The binder covered a surface of the Schlafen AlbA-2 domain-containing protein where a charged, proline-containing loop lies beside a group of aliphatic and aromatic side chains.

Target sequence: MNKDELQLIIEEGEGYRIEFKESMTNIDKELVAFANSSGGRIFLGITDDKETKDVKITNKLKSQVQDIANNCQPLIKIILEEYENILIINIREGEDKPYRCSSGFYLRVGPNSAYKFKI

Starting design, an 85-residue minibinder: ESLEERVDRHVREKRARGFEVLGKKRVRLQGIPTYVVWMQAPDGRYRAFILLANAPRPIELSQREATAAAAKRHREFVDSFLSVQ

Computed backbone of the complex, before any changes:
């Protein structure tokens, strides 16, 4: 990941395969939604208004994200990347759908794909 | 091709491969017309299709493991979907 690539992603905005988050809130639901659909990426450290937020990327934060993914049923395989103060969570399309978290089943739908649906 | 024609085509394709249709429901997912089709493969494993009016390809949910736990997740998914608006 480089500065130009990140800027292009920010300019395009959230989509079917891209989610911006400023906190860990509901990250399990996002992981499940991506795994049940076509996969995608979560950019932790970007607001809905496309502004970067200083998120301290620690080994503890990375472990928390990994634990959340491992606690889904089935577990969700992720790859973590870091660029400056942004944690990028890469989610592959799940191979043994449907996936759920403790609160249920979720999907990503639509081309504007801020839309995750509890099923 | 209409959403209904897409659904019919996908159902025909799967039936030709021995899948059985267990149910079909039209819903709106945040205003988007959507069909969900539940099916079972000849080997007893579950599959679901979700066809959204605004997307050219269905989302397919396939049971890969032949375990009771995987089958239960599919049944829970179907039950949960009945509550979608």
């Amino acid at each position: 990941m480089n500065k130009d690539e990140l800027q292009l992603i920010i300019e395009e905005g959230e989509g079917y395969r891209i989610e911006f988050k400023e906190s860990m809130t509901n990250i399990d639901k996002e992981l499940v939604a991506f795994a049940n659909s076509s996969g995608g990426r979560i950019f932790l450290g970007i607001t809905d208004d496309k502004e970067t937020k200083d998120v301290k990327i620690t080994n503890k934060l990375k472990s928390q994200v990994q634990d959340i993914a491992n606690n889904c049923q089935p577990l969700i395989k992720i790859i973590l990347e870091e660029y400056e103060n942004i944690l990028i969570i890469n989610i592959r399309e799940g191979e043994d759908k449907p996936y759920r978290c403790s609160s249920g089943f979720y999907l990503r739908v639509g081309p504007n794909s801020a839309y995750k649906f509890k099923i | 091709e209409s959403l209904e024609e897409r659904v019919d085509r996908h159902v025909r394709e799967k039936r030709a491969r021995g899948f059985e249709v267990l149910g079909k429901k039209r819903v709106r997912l945040q205003g988007i017309p959507t069909y969900v089709v539940w099916m079972q493969a000849p080997d007893g494993r579950y599959r679901a299709f979700i066809l959204l009016a605004n997307a050219p390809r269905p989302i397919e949910l396939s049971q890969r493991e032949a375990t009771a736990a995987a089958a239960k997740r599919h049944r829970e998914f179907v039950d949960s979907f009945l509550s979608v608006q």

All structures and binding effects described here were inferred by computation, not observed in experiments. Residues belong to the binder unless marked as the target's.

At the start, the binder's fourth strand and the loop after it ran along target residues Glu95 to Pro98. Its second helix formed salt bridges from Arg73 to target Asp96 and from Glu76 to target Arg100, and set Phe77 against target Pro98, Phe105 and Ile119. Leu29 and Gln30 covered target Phe117.

## Variant 1

Following Gln30→Lys + Asn54→Asp, predicted binding was essentially unaltered. Loop residue 30 moved from target Phe117 to target Tyr115, while Asp54 settled against target Gly110 and Pro111, which asparagine had only grazed. These loop positions apparently tolerated charge, but the starting design was retained.

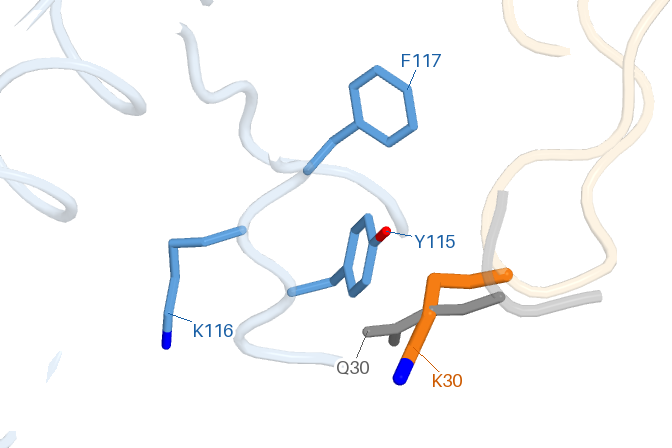
Gln30→Lys beside target Tyr115, Lys116 and Phe117, with the old side chain gray, the new one orange and target residues blue. In every panel, a dashed line is a polar contact in that particular model; the description keeps to bonds found in a majority of the models.

## Variant 2

For Arg73→Ile, the prediction was a loss of binding. Besides pairing with target Asp96, the helical arginine had lain against target Gln73 and Pro74 and hydrogen-bonded to the backbone of target Pro98. Isoleucine offers neither charge nor a side-chain donor, which probably explained the decline. The variant could not be placed reliably on the target and was dropped.

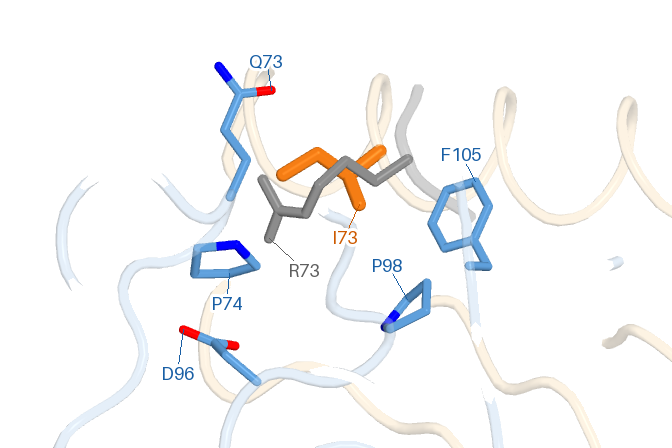
Arg73→Ile near target Gln73, Pro74, Asp96 and Pro98.

## Variant 3

With Asn54→Leu + Phe77→Tyr swapped in, the design became a far weaker binder by prediction, with no dependable bound structure. Tyrosine may have forced a hydroxyl into the nonpolar site formed by target Pro98, Phe105 and Ile119. The loop change near target Gly110 and Pro111 could also have contributed, and neither was kept.

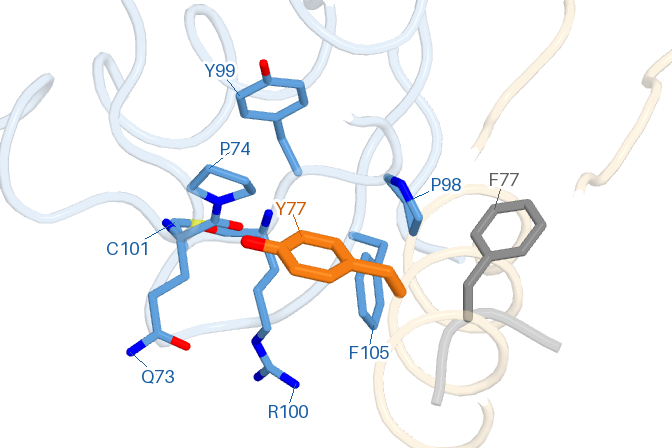
Phe77→Tyr overlaid on the earlier pose, near target Pro98, Tyr99, Arg100 and Phe105.

## Variant 4

The computed affinity of Gln63→Ser was an improvement over the starting design. Glutamine had only skimmed target Asp96 and Lys97, whereas Ser63 formed a main-chain hydrogen bond with the backbone of that lysine. A smaller side chain plausibly let the binder's loop fit more closely.

Elsewhere, Gln30 bonded to the backbone of target Lys116, and Leu61 exchanged target Pro98 for target Asn36. Glu60 lost its bond to target Lys97, and Glu65 no longer sat close to the like charge of target Asp96. This became the best design so far.

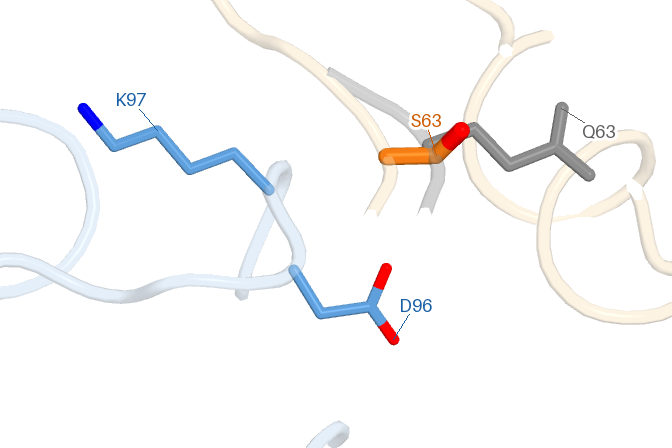
Gln63→Ser beside target Asp96 and Lys97.

## Variant 5

What Leu52→Val + Leu82→Lys did to predicted binding was strengthen it. The contacts did not explain why: residue 52, on the third strand, gave up target Val109 and Phe117, and loop residue 82 had no lasting contact before or after. Leu61 regained target Pro98, but Gln30 lost its new bond and Ile32 left target Phe117. Valine's preference for strands may have helped the fold. Both changes were carried forward.

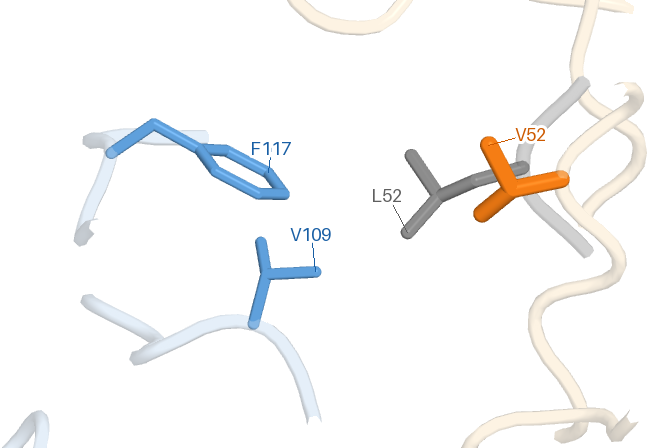
Leu52→Val with target Val109 and Phe117.

## Variant 6

Following Leu61→Glu + Glu76→Leu, modelled binding was sharply reduced, and no credible complex emerged. Leu61, on the fourth strand, had rested against target Asn36, Lys97 and Pro98, where a carboxylate could be costly to bury. Leucine at 76 could not replace the salt bridge to target Arg100. Either might have been responsible, and both were discarded.

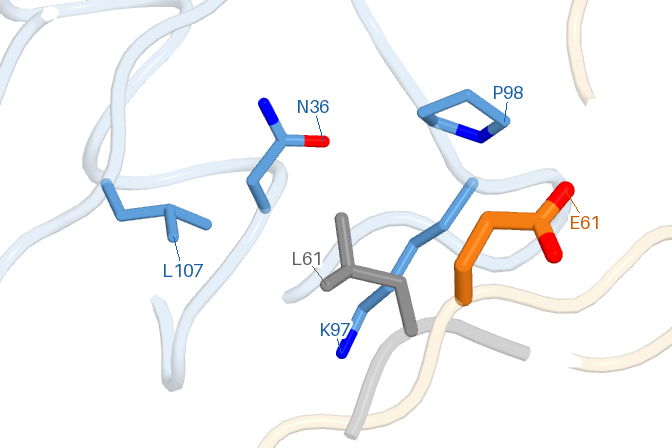
Leu61→Glu among target Asn36, Lys97, Pro98 and Leu107.

## Variant 7

The prediction for Arg64→Met + Phe81→Ile was a loss of affinity. Met64 preserved the loop's packing on target Glu95 and Asp96 and its backbone bond to the latter, but not the salt bridge to target Glu95. Ile81 still touched target Ile119, while Leu61 slipped off target Pro98. The missing charge was a plausible cause, though it was not isolated. The pair was set aside.

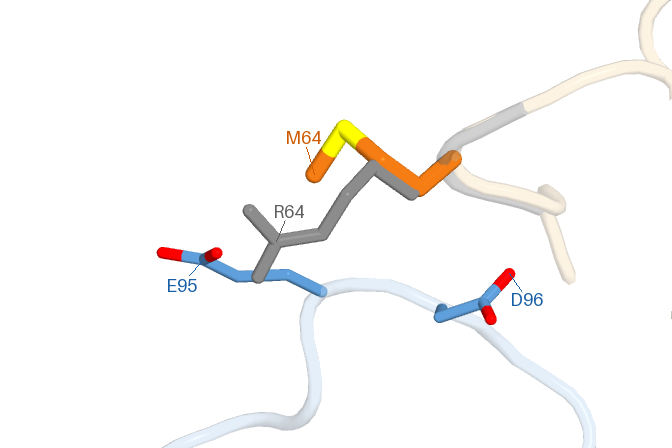
Arg64→Met beside target Glu95 and Asp96.

## Variant 8

Swapping in Glu76→Arg + Phe77→Val gave a much weaker predicted binder, whose position on the target was uncertain. Arginine would face target Arg100 with a like charge, and valine would fill less of the space among target Pro98, Phe105 and Ile119. Neither helix change was adopted.

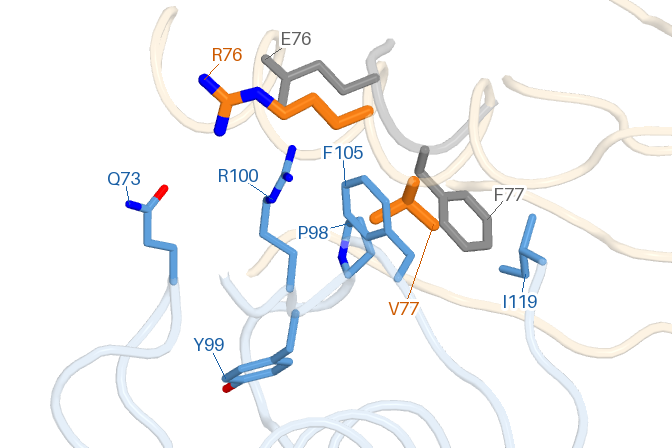
Glu76→Arg + Phe77→Val overlaid on the earlier pose, near target Pro98, Arg100, Phe105 and Ile119.

## Variant 9

In computed affinity, Leu29→Phe + Trp38→Arg improved on the best design so far. From the first strand, leucine had reached only target Phe117, but phenylalanine also spanned target Leu107, Val109 and Ile119. Residue 38, on the second strand, made no persistent contact in either form. Broader hydrophobic coverage was the likely benefit, although the changes were not tested apart. Both were kept.

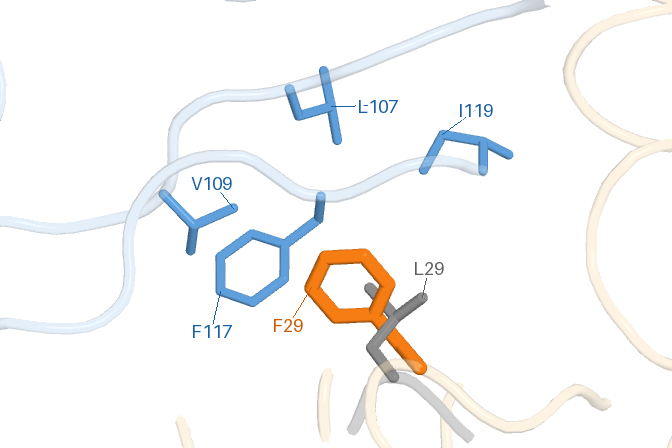
Leu29→Phe with target Leu107, Val109, Phe117 and Ile119.

## Variant 10

The predicted effect of Val52→Gln was to weaken binding greatly. Neither side chain held a stable target contact, yet the binder shifted: Phe29 left target Val109, Leu61 left target Asn36, and Arg64 lost its salt bridge to target Glu95. A longer, polar residue may have unsettled the sheet that positioned them. Valine stayed.

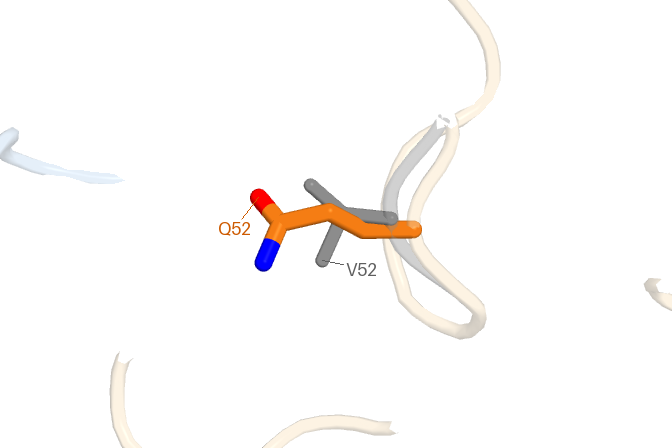
Val52→Gln with the old binder overlaid on the new pose and no target residue near enough to draw.

## Variant 11

Following Gln30→Phe + Phe77→Gln, expected binding fell steeply, and the bound arrangement could not be established. Gln30 had lain on target Phe117, a reasonable partner for another ring. Suspicion therefore fell more on the polar amide at 77, facing target Pro98, Phe105 and Ile119, but the effects could not be separated. Both changes were dropped.

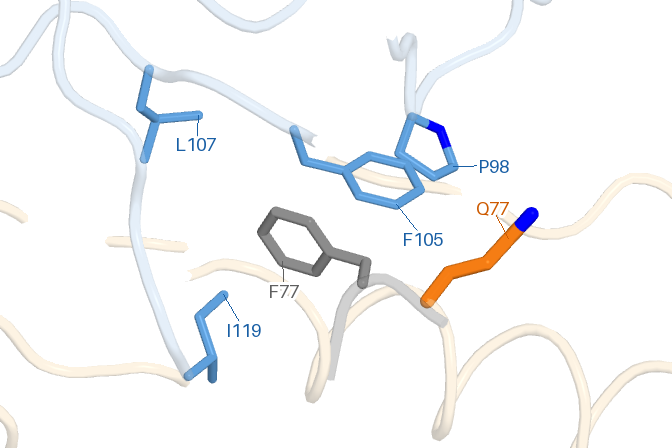
Phe77→Gln near target Pro98, Phe105, Leu107 and Ile119.

## Variant 12

For Ser62→His + Arg64→Glu, the computed result was a loss of binding. The binder adopted a different pose, in which these strand and loop residues abandoned target Glu95, Asp96 and Lys97 and paired with the backbone of target Tyr115, Phe117 and Ile119. Repulsion between Glu64 and the target's acidic residues may have encouraged the move. The variant was not retained.

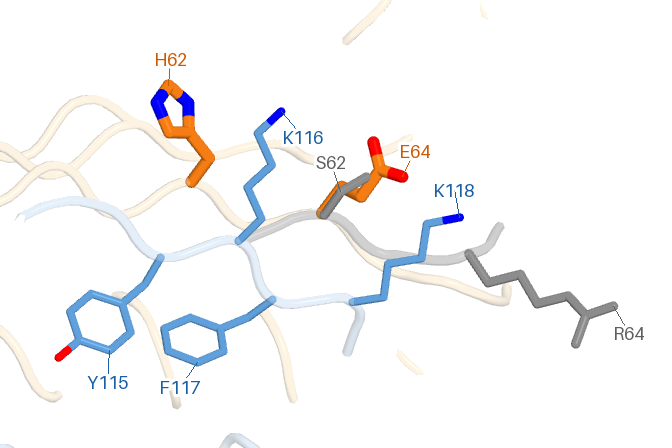
Ser62→His + Arg64→Glu near target Tyr115 to Lys118, with the old binder overlaid on the new pose.

## Variant 13

With Leu61→Phe + Ser80→Arg in place, the design was predicted to bind far more weakly, and it found no convincing pose. Both changes enlarged side chains already touching the target, at its Asn36, Lys97 and Pro98 for residue 61 and its Ile119 for residue 80. Crowding was a reasonable explanation, and neither was kept.

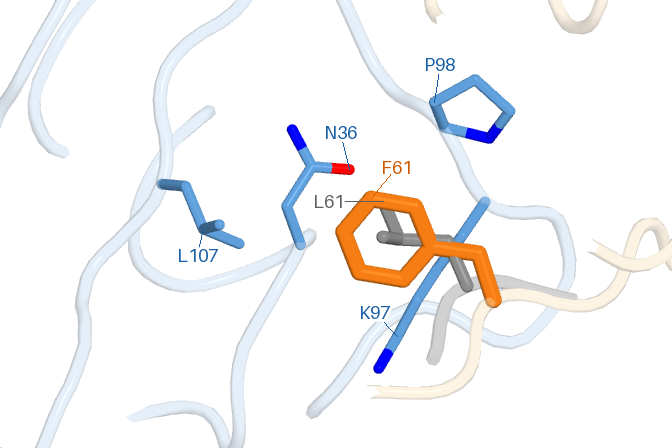
Leu61→Phe among target Asn36, Lys97, Pro98 and Leu107.

## Variant 14

The modelled affinity of Ser80→Ile showed a large decline from the best design so far. Serine, in the second helix, had sat against target Ile119. Although isoleucine might seem a natural partner, no trustworthy complex resulted, suggesting too little room for a branched side chain. Serine remained.

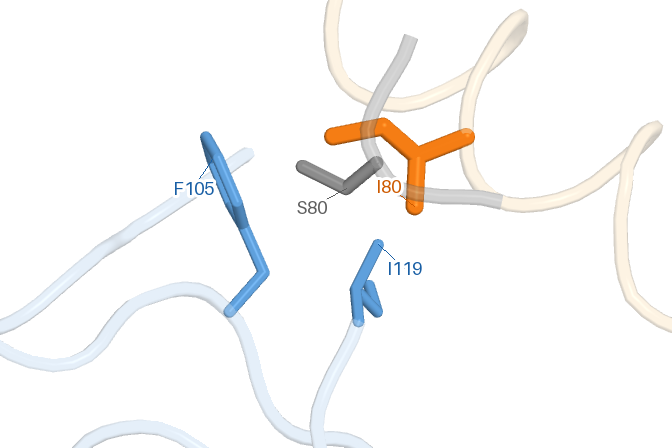
Ser80→Ile beside target Phe105 and Ile119.

## Variant 15

What Phe77→Leu + Phe81→Tyr did to predicted binding was weaken it severely. Leu77 still met target Pro98, Phe105 and Ile119, and Tyr81 still met target Ile119. Leu61 lost target Asn36 and Pro98, while Ile59 gained target Leu107 and Arg73 bonded to the backbone of target Asp96. These exchanges hardly accounted for so large a drop, though leucine may have fitted less snugly than a ring. The pair was discarded.

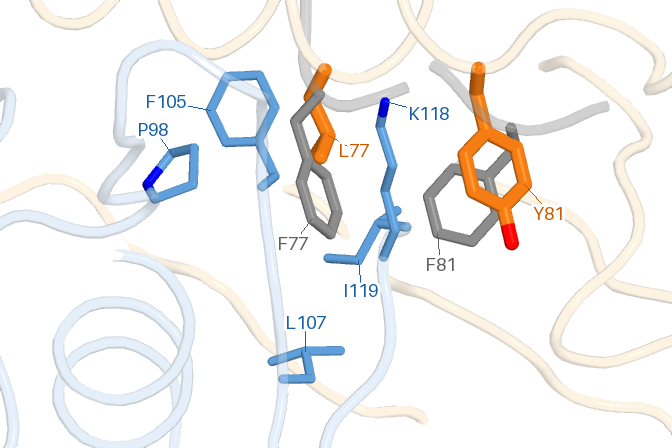
Phe77→Leu + Phe81→Tyr near target Pro98, Phe105 and Ile119.

## Variant 16

Following Leu61→Thr, computed binding was reduced. Threonine kept target Lys97 and Pro98 but no longer reached target Asn36. Arg73 stopped packing against target Pro98, and Arg64 approached the like charge of target Lys77. New packing by Ile59 and Arg64 apparently did not compensate for the shorter, more polar side chain, and leucine was retained.

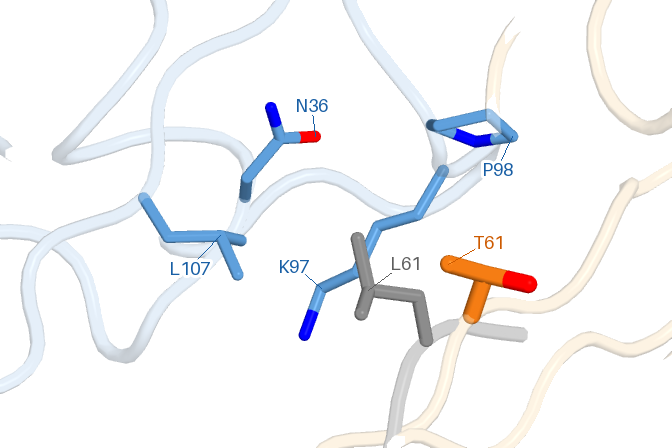
Leu61→Thr among target Asn36, Lys97, Pro98 and Leu107.

## Variant 17

The prediction for Ala48→Thr + Glu65→Arg was a gain in binding. Residue 48, on the third strand, had no sustained target contact, and loop residue 65 only brushed target Asp96 before and after. Arg73 added a bond to that aspartate's backbone, while Leu61 lost target Asn36 and Pro98. Charge reversal near an acidic residue could have helped, as could threonine's affinity for strand conformations. Both changes entered the best design so far.

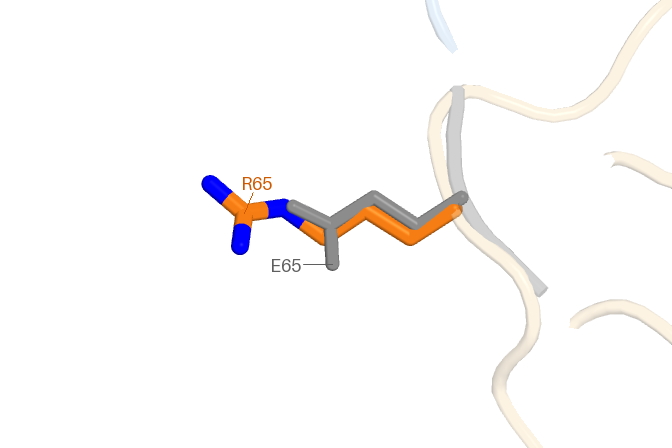
Glu65→Arg, with no target residue close enough to show.

## Variant 18

Swapping in Leu61→Ala + Ser62→Asn left a weaker predicted binder. Ala61 touched target Pro98 as well as target Lys97, and Asn62 preserved the backbone pairing with that lysine, so the contacts offered no clear cause. Alanine may simply have buried less surface. Neither strand change was carried forward.

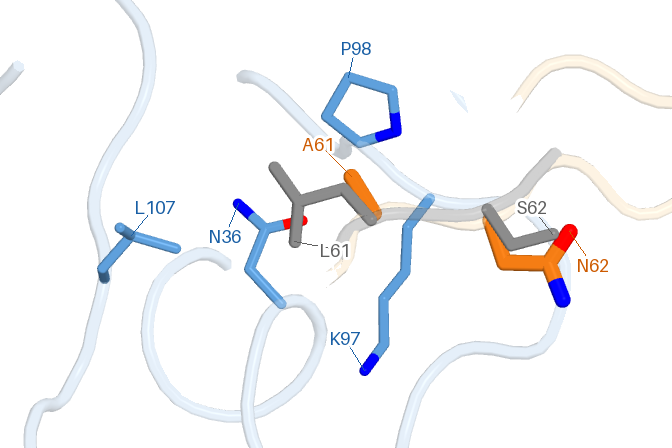
Leu61→Ala + Ser62→Asn near target Asn36, Lys97 and Pro98.

## Variant 19

In expected affinity, Arg73→Ala + Phe81→Leu fell far below the best design so far. Alanine still touched target Pro98 but lost target Pro74, the salt bridge to target Asp96 and the hydrogen bonds to the target backbone. Residue 81 moved from target Ile119 to target Phe117, and Phe29 left target Leu107. Losing arginine probably mattered, as in variant 2, though Leu81 may have added to the cost. Both were rejected.

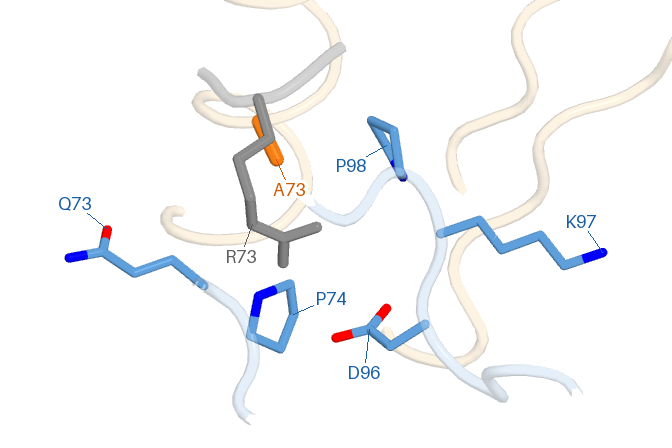
Arg73→Ala near target Pro74, Asp96 and Pro98.

## The final design

Variant 17 was the best design overall, with far stronger predicted binding than the start and a confidently modelled interface. It carried Leu29→Phe + Trp38→Arg + Ala48→Thr + Leu52→Val + Gln63→Ser + Glu65→Arg + Leu82→Lys.

Final sequence: ESLEERVDRHVREKRARGFEVLGKKRVRFQGIPTYVVRMQAPDGRYRTFILVANAPRPIELSSRRATAAAAKRHREFVDSFKSVQ

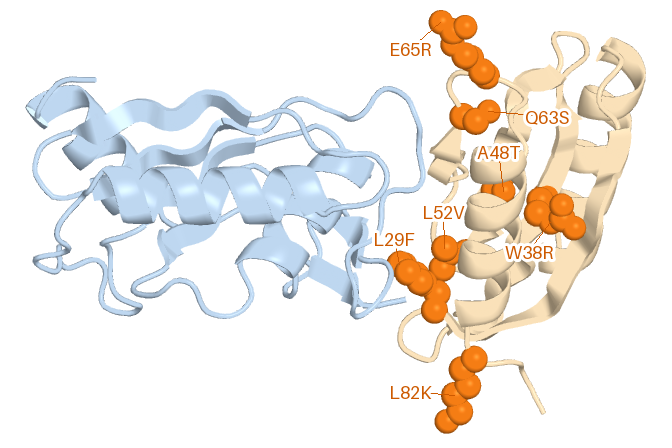
The final complex, with the target pale blue, the binder pale orange and side chains that differ from the start as orange spheres.

## What the target wants

Along the target's charged loop, the predictions favored backbone hydrogen bonds and complementary charge. Ser62 and Ser63 paired with the backbone of target Lys97, Arg64 and Arg73 engaged target Asp96, His74 lay on target Pro98, and Glu76 answered target Arg100. Single changes supported serine at 63, arginine at 73 and a medium-sized hydrophobic residue, leucine, at 61.

On the nonpolar surface, they favored phenylalanines: at 29 over target Leu107, Val109, Phe117 and Ile119, at 77 against target Pro98, Phe105 and Ile119, and at 81 beside target Ile119. That evidence came from paired changes and was less direct. Position 80 did best with a small side chain, and position 52 with valine, even without steady target contact.

The predictions argued against adding bulk at 80, placing polar glutamine at 52, replacing Leu61 or Phe77, and removing or reversing the charges at 64, 73 and 76.